The site on this bacterial target, a HicB-like antitoxin domain-containing protein, posed a problem of mixed chemistry. Exposed aromatic rings on its strands lay between an aspartate-bearing loop and a helix that combined greasy side chains with glutamates, so an antibody Fv had to cover nonpolar surface while satisfying nearby charges. All structures and outcomes described here were computed, and none was measured.

Target sequence: MSLQDYTTVIRPDDNGTYVAYIPAITGCHAWGQTPDEARAELINVFAMIQEEYAEKGLPMPHDVELVIANAS

Starting Fv: VH: QVQLQESGPGLVAPSQSLSITCTVSGFSLTLYEINWVRQPPGKGLEWLGMIWNEVNLGYNSALKSRLSISKDNSKSQVFLKMNSLHTDDTARYYCARNFFYSFGYWGQGTTLTVSS VL: DIVLTQSPASLSASVGETVTITCRASGNVRKYLAWYQQKQGKSPQLLVYYASNLADGVPSRFSGSGSGTQYSLKINSLQPDDFGSYYCQHQSGLQVTFGGGTKLEIK

This is the structural model for those sequences.
């Protein structure tokens, strides 16, 4: 599985920074002062997580779709 | 303002079960990871586990068989359950919210004593 | 799993001195390392995240540095309020681990 196989989300955080994350993967989130910095850091986080899964003999999770419920 | 507050039974007998509640305010549990950490008297910090959602759960491998973490988003509460308690589980128990691969916001902690 | 080894386990220093606490990781933690201060009877407080970024409200006399497996927390011009315990921490996708702690005593 590569990073491009996953849905990524970028949102502002409550402290004036940005968080980028992969909802399908536990702990796969990265922060930056701009959306581009957060996205770039997510590459490094993903690589670390891939190594962790491989070392433990675990398969990477399959992607999930985000469902956003609106009160309309 | 982000706040977390732990509540639990205080005193529990060996072999019984523990349930500790983390009540949060100032943010949505659907957007943030909550971690549980404990600290035995006079000792260091020990991570217990975390929850982001029902799919994204993690546990300390040494304690995994005894731990369960769950949450109720509508009540803004996270639950830590631990069974088969022994005196070594005496500790202060904290919940914390993640921030930049760290825990930026902590509750005050609640003390559990396991004693007959 | 990553193991964090802090040194020293305890340290005595005078007000005005500069002290350095180290944290060694058993594997490359890629700067995903944080430092906490804990005063007796209180919750831990975040000092440093991502190896070198100061958390909001932390005095500039604190600084973090390091990469790979070697990290340090430096406290310049030690103040009486700096008394307490210090912990390093690493978070990965499946694991969180803490160092064993360093107790800082002010002479």
């Amino acid at each position: 599985m590569s990073l491009q196989d996953y849905t990524t989300v970028i949102r502002p955080d409550d402290n004036g920074t940005y968080v980028a994350y992969i909802p399908a993967i536990t702990g796969c989130h990265a922060w930056g002062q701009t959306p581009d910095e957060a996205r770039a850091e997510l590459i490094n986080v993903f690589a670390m997580i891939q190594e962790e899964y491989a070392e433990k003999g675990l398969p990477m999770p399959h992607d999930v779709e985000l469902v956003i419920a609106n009160a309309s | 303002q982000v706040q977390l507050q732990e509540s639990g039974p205080g005193l529990v007998a060996p072999s019984q079960s523990l349930s500790i509640t983390c009540t949060v305010s100032g943010f949505s549990l659907t957007l943030y990871e909550i971690n549980w950490v404990r600290q035995p008297p006079g000792k260091g910090l020990e991570w217990l586990g975390m929850i982001w959602n029902e799919v994204n759960l993690g546990y300390n491998s040494a304690l995994k068989s005894r731990l369960s973490i769950s949450k109720d988003n509508s009540k803004s509460q996270v639950f830590l359950k631990m069974n088969s308690l022994h005196t070594d589980d005496t500790a202060r128990y904290y919940c914390a919210r993640n921030f930049f691969y760290s825990f930026g916001y902590w509750g005050q902690g609640t003390t559990l004593t396991v004693s007959s | 799993d990553i193991v964090l080894t802090q040194s020293p386990a305890s340290l005595s220093a005078s007000v005005g001195e500069t002290v350095t606490i180290t944290c060694r990781a058993s594997g490359n933690v890629r700067k995903y390392l944080a430092w906490y201060q804990q005063k007796q009877g209180k919750s831990p407080q975040l000092l440093v995240y991502y190896a070198s970024n100061l958390a909001d409200g932390v005095p500039s006399r604190f600084s973090g540095s390091g990469s790979g497996t070697q990290y340090s927390l430096k406290i310049n011009s030690l103040q009486p309020d700096d008394f307490g315990s210090y912990y390093c921490q690493h978070q990965s996708g499946l694991q969180v681990t803490f160092g064993g702690g360093t107790k800082l005593e002010i002479k």

Heavy- and light-chain residues carry the prefixes H: and L:, target residues carry none, and numbering runs sequentially along each chain rather than by an antibody scheme. Each mutant was compared with the parent sequence, meaning the best design up to that point.

The first mutant was H:Leu31Asp + H:Tyr32Arg, in CDR-H1. The leucine had rested against Arg11 and bonded to it through the backbone, while the tyrosine had hydrogen-bonded to Arg11 and Asp13. The mutant was predicted to bind better and became the parent sequence. H:Asp31 kept the backbone bond and added a hydrogen bond to Tyr21, and H:Arg32 formed salt bridges with Asp13 and Asp14. These gains may have outweighed repulsion between H:Arg32 and Arg11, although neither substitution could be credited alone.

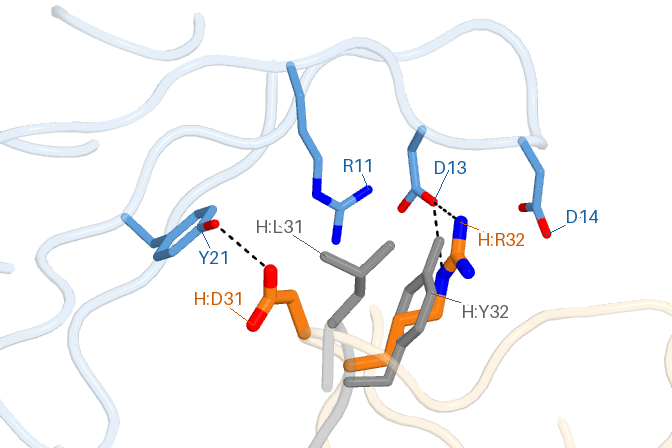
H:Leu31Asp + H:Tyr32Arg near Arg11, Asp13, Asp14 and Tyr21, with old side chains in gray, new ones in orange and target residues in blue. Only one of the repeated predictions is pictured each time, with dashes for its possible hydrogen bonds; a bond that most other predictions lack is treated as absent in the text.

L:Tyr50Ser replaced a CDR-L2 ring that by then only grazed Glu41. Predicted affinity decreased. The serine made no lasting contact, and the backbone bond from L:Leu94 to Glu52 disappeared. So little direct contact was lost that the cause remained unclear; the ring may have supported neighboring loops.

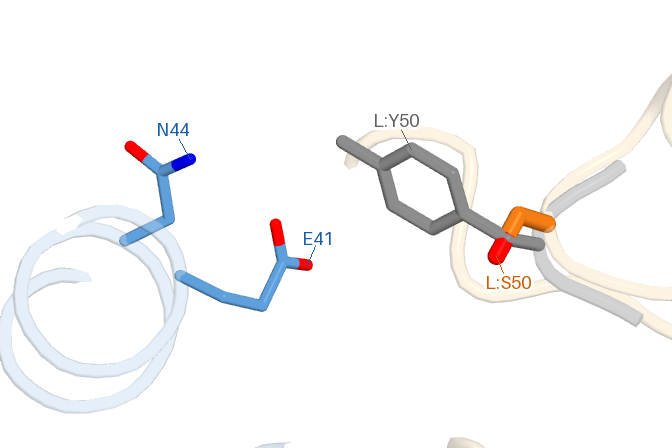
L:Tyr50Ser, shown with Glu41 and Asn44.

H:Leu57Asn + L:His90Trp + L:Gln91Tyr altered marginal positions, the leucine lying near Thr26 and the CDR-L3 pair near Met48. This mutant scored below the parent sequence. L:Tyr91 hydrogen-bonded to His29 and leaned on Trp31, but H:Asn57 remained peripheral, L:Trp90 found no stable partner, and H:Asn56 lost its bonds to Pro23 and Thr26. The larger rings may have crowded the interface.

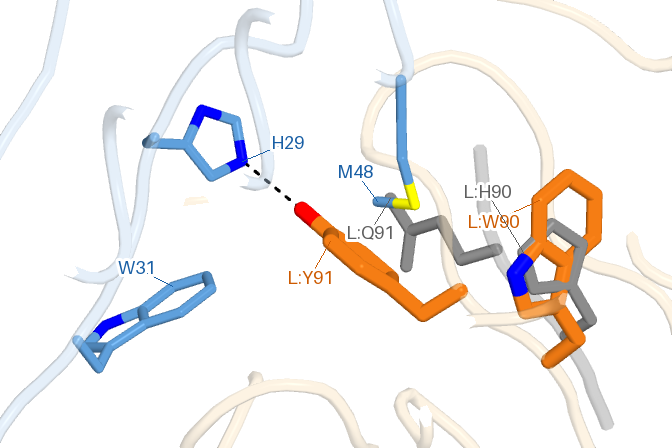
L:His90Trp + L:Gln91Tyr, shown with His29, Trp31 and Met48.

In H:Phe100Met + L:Arg30Tyr + L:Tyr32Leu, the original CDR-H3 phenylalanine had lain on Trp31. In CDR-L1, the arginine had touched Met48 and paired with Glu51, and the tyrosine had covered Val45 and Met48 while hydrogen-bonding to Glu41. Predicted binding was far weaker. H:Met100 reached Thr17, Trp31 and Gly32, but the new light-chain residues retained only Met48. Losing the polar links to the helix was a plausible cause.

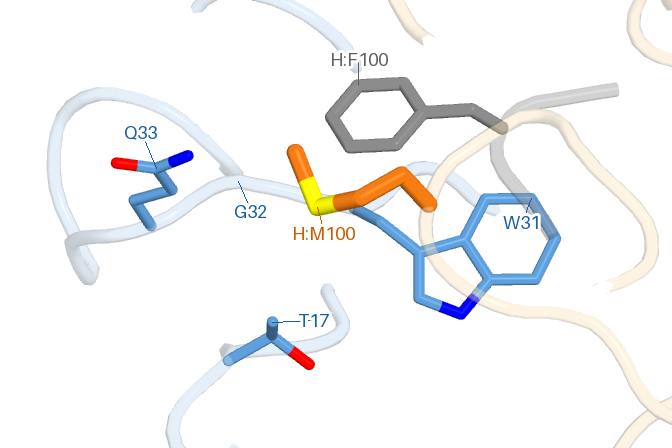
H:Phe100Met, shown with Thr17, Trp31, Gly32 and Gln33.

H:Gly26Tyr + H:Tyr101Phe + L:Leu94Phe came next. The glycine had scarcely reached Asp14, and the tyrosine had bonded to the Gly27 backbone while touching His29 and Val45. The leucine had lain against Glu52, Tyr53 and Lys56, with a backbone bond to Glu52. Predicted affinity was essentially unchanged, and the parent sequence was retained. H:Tyr26 stayed peripheral, H:Phe101 settled against Ala30, Trp31, Glu41 and Val45, and L:Phe94 moved to Thr26 and Gly27. New packing may have offset the lost polar contacts.

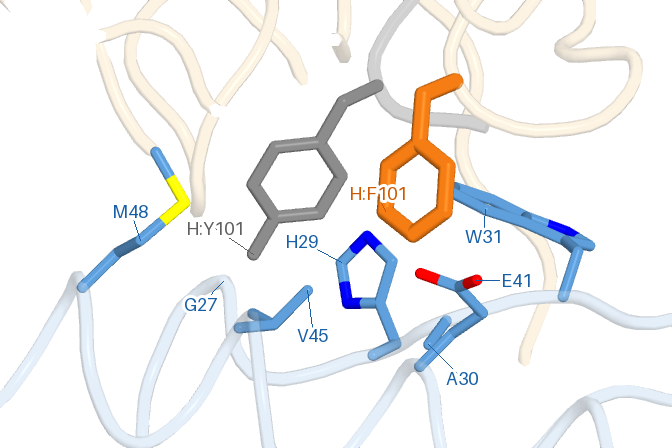
H:Tyr101Phe, shown with Gly27, His29, Ala30, Trp31, Glu41, Val45 and Met48.

H:Glu33Leu + H:Arg97Asn replaced a CDR-H1 glutamate that had hydrogen-bonded to His29 and a CDR-H3 arginine that had paired with Asp13 and Asp14. The mutant was predicted to bind far worse. Its placement on the target was too uncertain for contacts to be assigned. One or both charged residues probably helped to anchor the heavy chain.

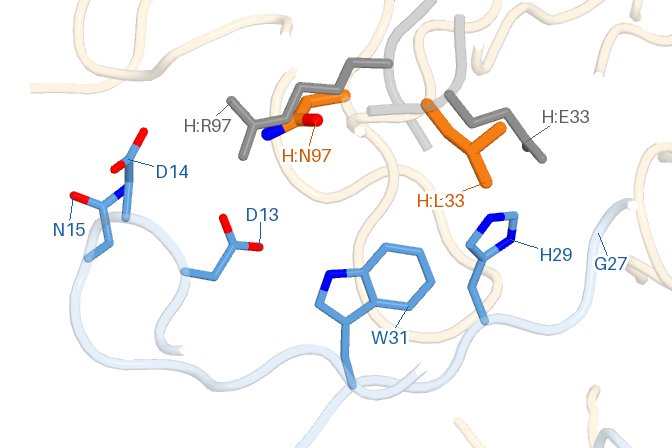
H:Glu33Leu + H:Arg97Asn, shown with Asp13, Asp14, Asn15, Gly27, His29 and Trp31.

H:Phe100Tyr + L:Ser92Asp changed the ring on Trp31 and a CDR-L3 serine that had hydrogen-bonded to Glu52. Predicted binding was weaker. H:Tyr100 gained a hydrogen bond to Gln33, but L:Asp92 merely touched Met48, and the backbone bonds from L:Gly93 and L:Leu94 to Glu52 were lost. A carboxylate near Glu52 may have repelled the loop from the helix.

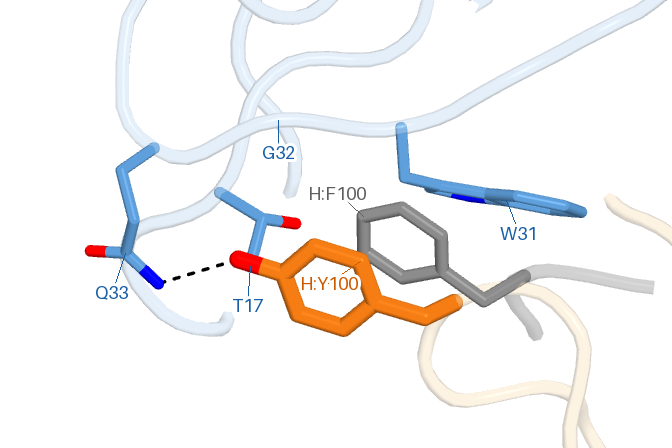
H:Phe100Tyr, shown with Thr17, Trp31, Gly32 and Gln33.

L:Leu94Val shortened the side chain that had met Glu52, Tyr53 and Lys56. It scored below the parent sequence. The valine lay against Thr26 instead, and the salt bridge between L:Asp1 and Lys56 was lost. Phenylalanine had also left the helix in a mutant with no net predicted cost, so the smaller size of valine may have mattered more than the move itself.

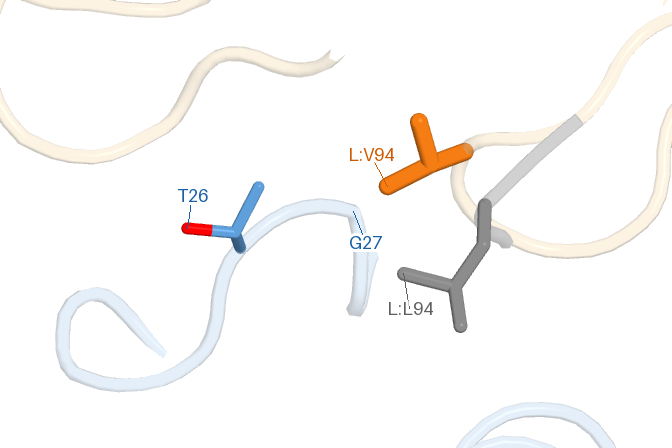
L:Leu94Val near Thr26 and Gly27, with the old binder superimposed on the new pose.

H:Asn98Tyr + H:Tyr105Trp + L:Tyr32Trp enlarged an asparagine that had brushed His29 and Trp31, a tyrosine at the fringe of Asn15, and the tyrosine on Glu41, Val45 and Met48. Predicted affinity decreased sharply. H:Tyr98 rested on Trp31, H:Trp105 stayed marginal, and L:Trp32 kept the Glu41 bond while adding packing on Asn44. These contacts did not explain the result, although losses at H:Asp31, H:Asn56 and H:Tyr101 suggested that the added bulk disturbed the fit.

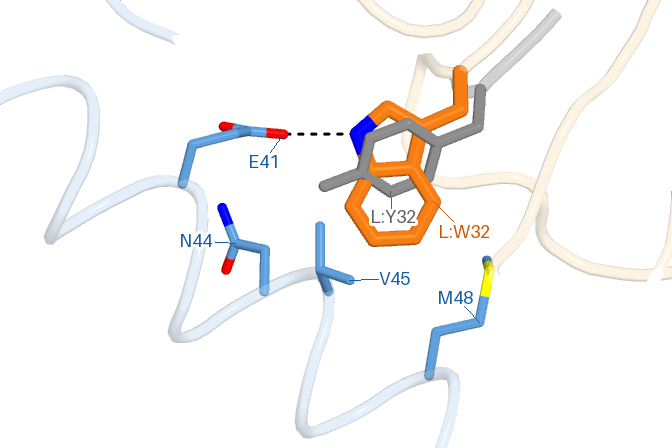
L:Tyr32Trp, shown with Glu41, Asn44, Val45 and Met48.

H:Phe100Val + L:Arg30Thr put smaller residues in place of the ring on Trp31 and the arginine that had spanned Met48 and Glu51. The mutant was predicted to bind worse. H:Val100 still touched Trp31, whereas L:Thr30 no longer engaged the target. As with tyrosine at L:30, the missing Glu51 salt bridge was a likely contributor.

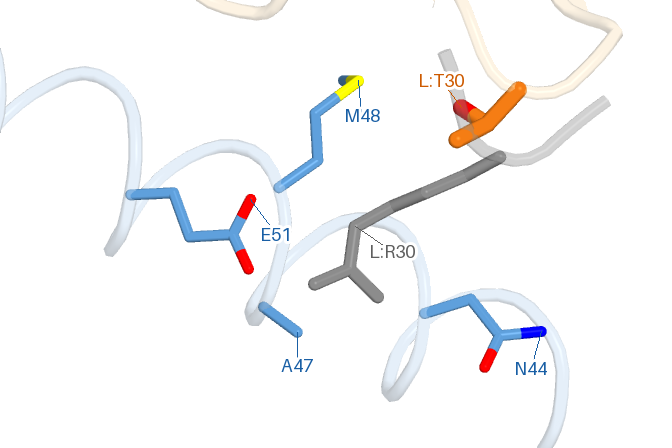
L:Arg30Thr, shown with Asn44, Ala47, Met48 and Glu51.

H:Arg32Asn + H:Leu57His exchanged the arginine paired with Asp13 and Asp14 and the leucine at the edge of Thr26. Predicted binding was weaker. H:Asn32 only skimmed Arg11, and H:His57 remained marginal. Asparagine was probably too short to reach the aspartates.

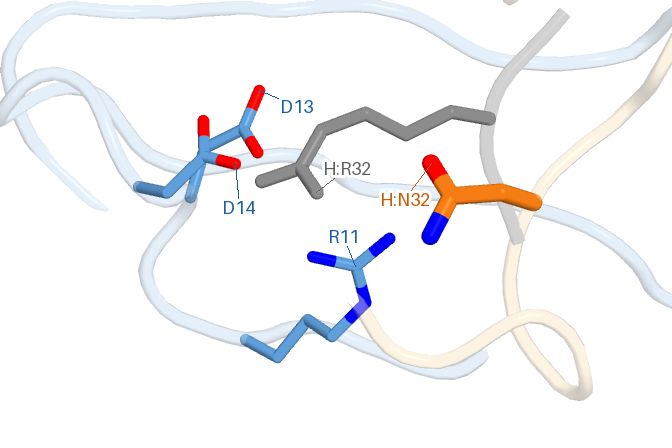
H:Arg32Asn, shown with Arg11, Asp13 and Asp14.

L:Gly93Arg added a side chain where the CDR-L3 backbone had hydrogen-bonded to Glu52. It scored far below the parent sequence. The arginine paired with Glu52 and contacted Gly27, Val45 and Ile49, but the Fv shifted, separating H:Arg32 from Asp14 and breaking the H:Asn56 bonds to Pro23 and Thr26. There was apparently no room for so large a residue in the original pose, despite its complementary charge.

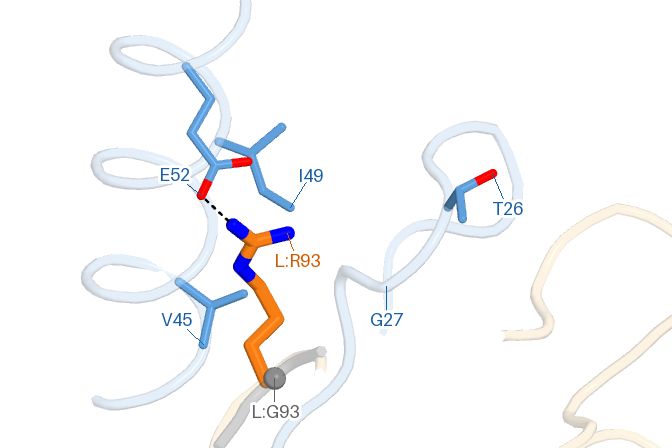
L:Gly93Arg near Thr26, Gly27, Val45, Ile49 and Glu52, with the old binder superimposed on the new pose.

H:Asn56Ser + L:Tyr32Phe altered a CDR-H2 asparagine bonded to Thr26 and the Pro23 backbone, together with the tyrosine bonded to Glu41. Predicted affinity decreased. H:Ser56 made only fleeting contact with Thr26 and Gly27, while L:Phe32 packed against Asn44, Val45 and Met48 but had no hydroxyl for Glu41. Either loss of hydrogen bonding could have contributed.

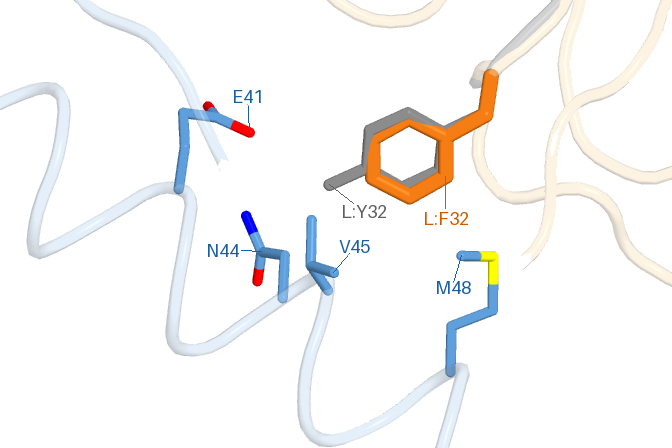
L:Tyr32Phe, shown with Glu41, Asn44, Val45 and Met48.

H:Arg32Tyr + H:Asn56Pro + H:Phe100Arg restored the starting residue at H:32, where arginine had paired with Asp13 and Asp14 beside the like-charged Arg11. It also replaced the asparagine bonded to Pro23 and Thr26 and the ring on Trp31. The mutant scored above the parent sequence and took its place. H:Tyr32 lay against Arg11 and hydrogen-bonded to Asp13, and H:Arg100 paired with Asp14 while still covering Trp31. Relocating the positive charge may have relieved repulsion from Arg11, although no substitution was isolated. H:Pro56 made no persistent contact, so the asparagine's bonds were dispensable in this setting.

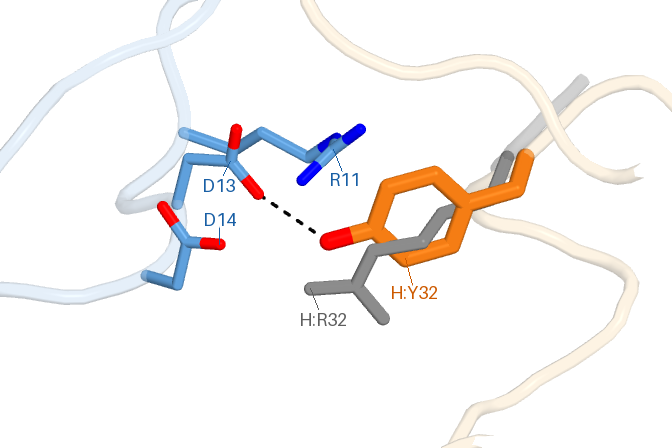
H:Arg32Tyr, shown with Arg11, Asp13 and Asp14.

H:Tyr101Arg replaced a ring that, in the new parent sequence, had packed against Ala30, Trp31 and Glu41 and bonded to the Trp31 backbone. Predicted affinity increased, and the substitution was kept. The arginine hydrogen-bonded to the backbones of Gly27 and His29 while lying along His29, Trp31 and Val45. Meanwhile, H:Arg97 paired with Asp14 and H:Arg100 turned to Thr17. A long side chain with a hydrogen-donating tip probably suited this mixture of nonpolar surface and exposed backbone.

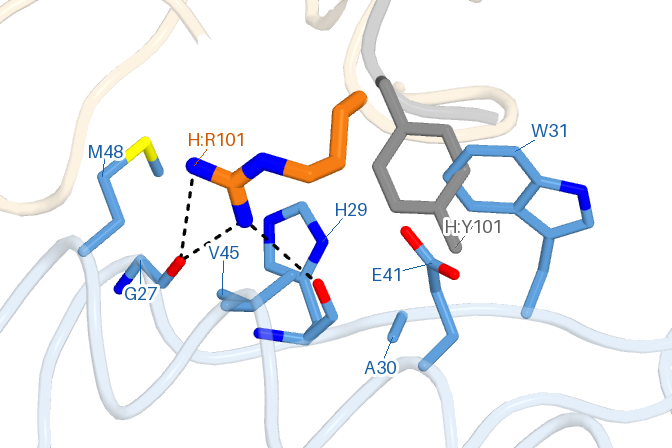
H:Tyr101Arg, shown with Gly27, His29, Ala30, Trp31, Glu41, Val45 and Met48.

This mutant was the best design overall. It differed from the start by H:Leu31Asp + H:Asn56Pro + H:Phe100Arg + H:Tyr101Arg and was predicted to bind far better, with a confidently modelled interface.

Final Fv: VH: QVQLQESGPGLVAPSQSLSITCTVSGFSLTDYEINWVRQPPGKGLEWLGMIWNEVPLGYNSALKSRLSISKDNSKSQVFLKMNSLHTDDTARYYCARNFRRSFGYWGQGTTLTVSS VL: DIVLTQSPASLSASVGETVTITCRASGNVRKYLAWYQQKQGKSPQLLVYYASNLADGVPSRFSGSGSGTQYSLKINSLQPDDFGSYYCQHQSGLQVTFGGGTKLEIK

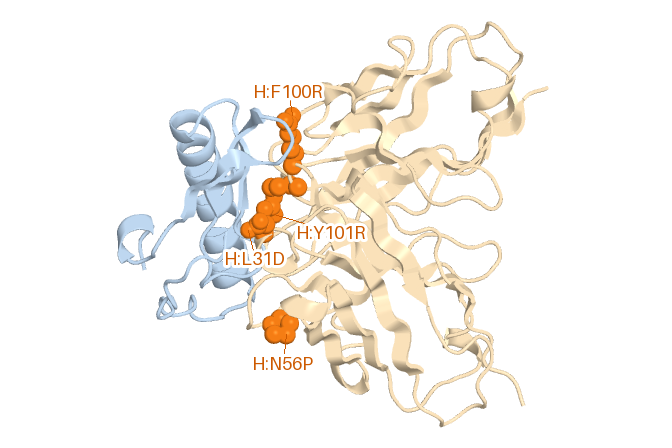
The whole final complex, with the target in pale blue, the binder in pale orange and side chains that differ from the start as orange spheres.

Taken together, the predictions favored side chains that combined packing with polar bonding. Around His29 and Trp31 they favored arginine at H:101, the only gain traced to a single substitution, accompanied by arginine at H:100 and glutamate at H:33. The stretch from Arg11 to Asp14 was best served by aspartate at H:31, a residue long enough to reach Asp13 at H:32, and the positive charge of H:Arg97. On the helix, the preferred set was L:Arg30 for Met48 and Glu51, L:Tyr32 for Glu41, Val45 and Met48, and L:Ser92, L:Gly93 and L:Leu94 for close hydrogen bonding to Glu52. Many of these preferences rested on combined substitutions and remained tentative. The predictions argued against a large side chain at L:93, smaller ones at L:50 and L:94, an acid beside Glu52, removal of H:Glu33 and H:Arg97 together, and several enlarged rings at once. They did not reward added contacts that came at the expense of the fit elsewhere.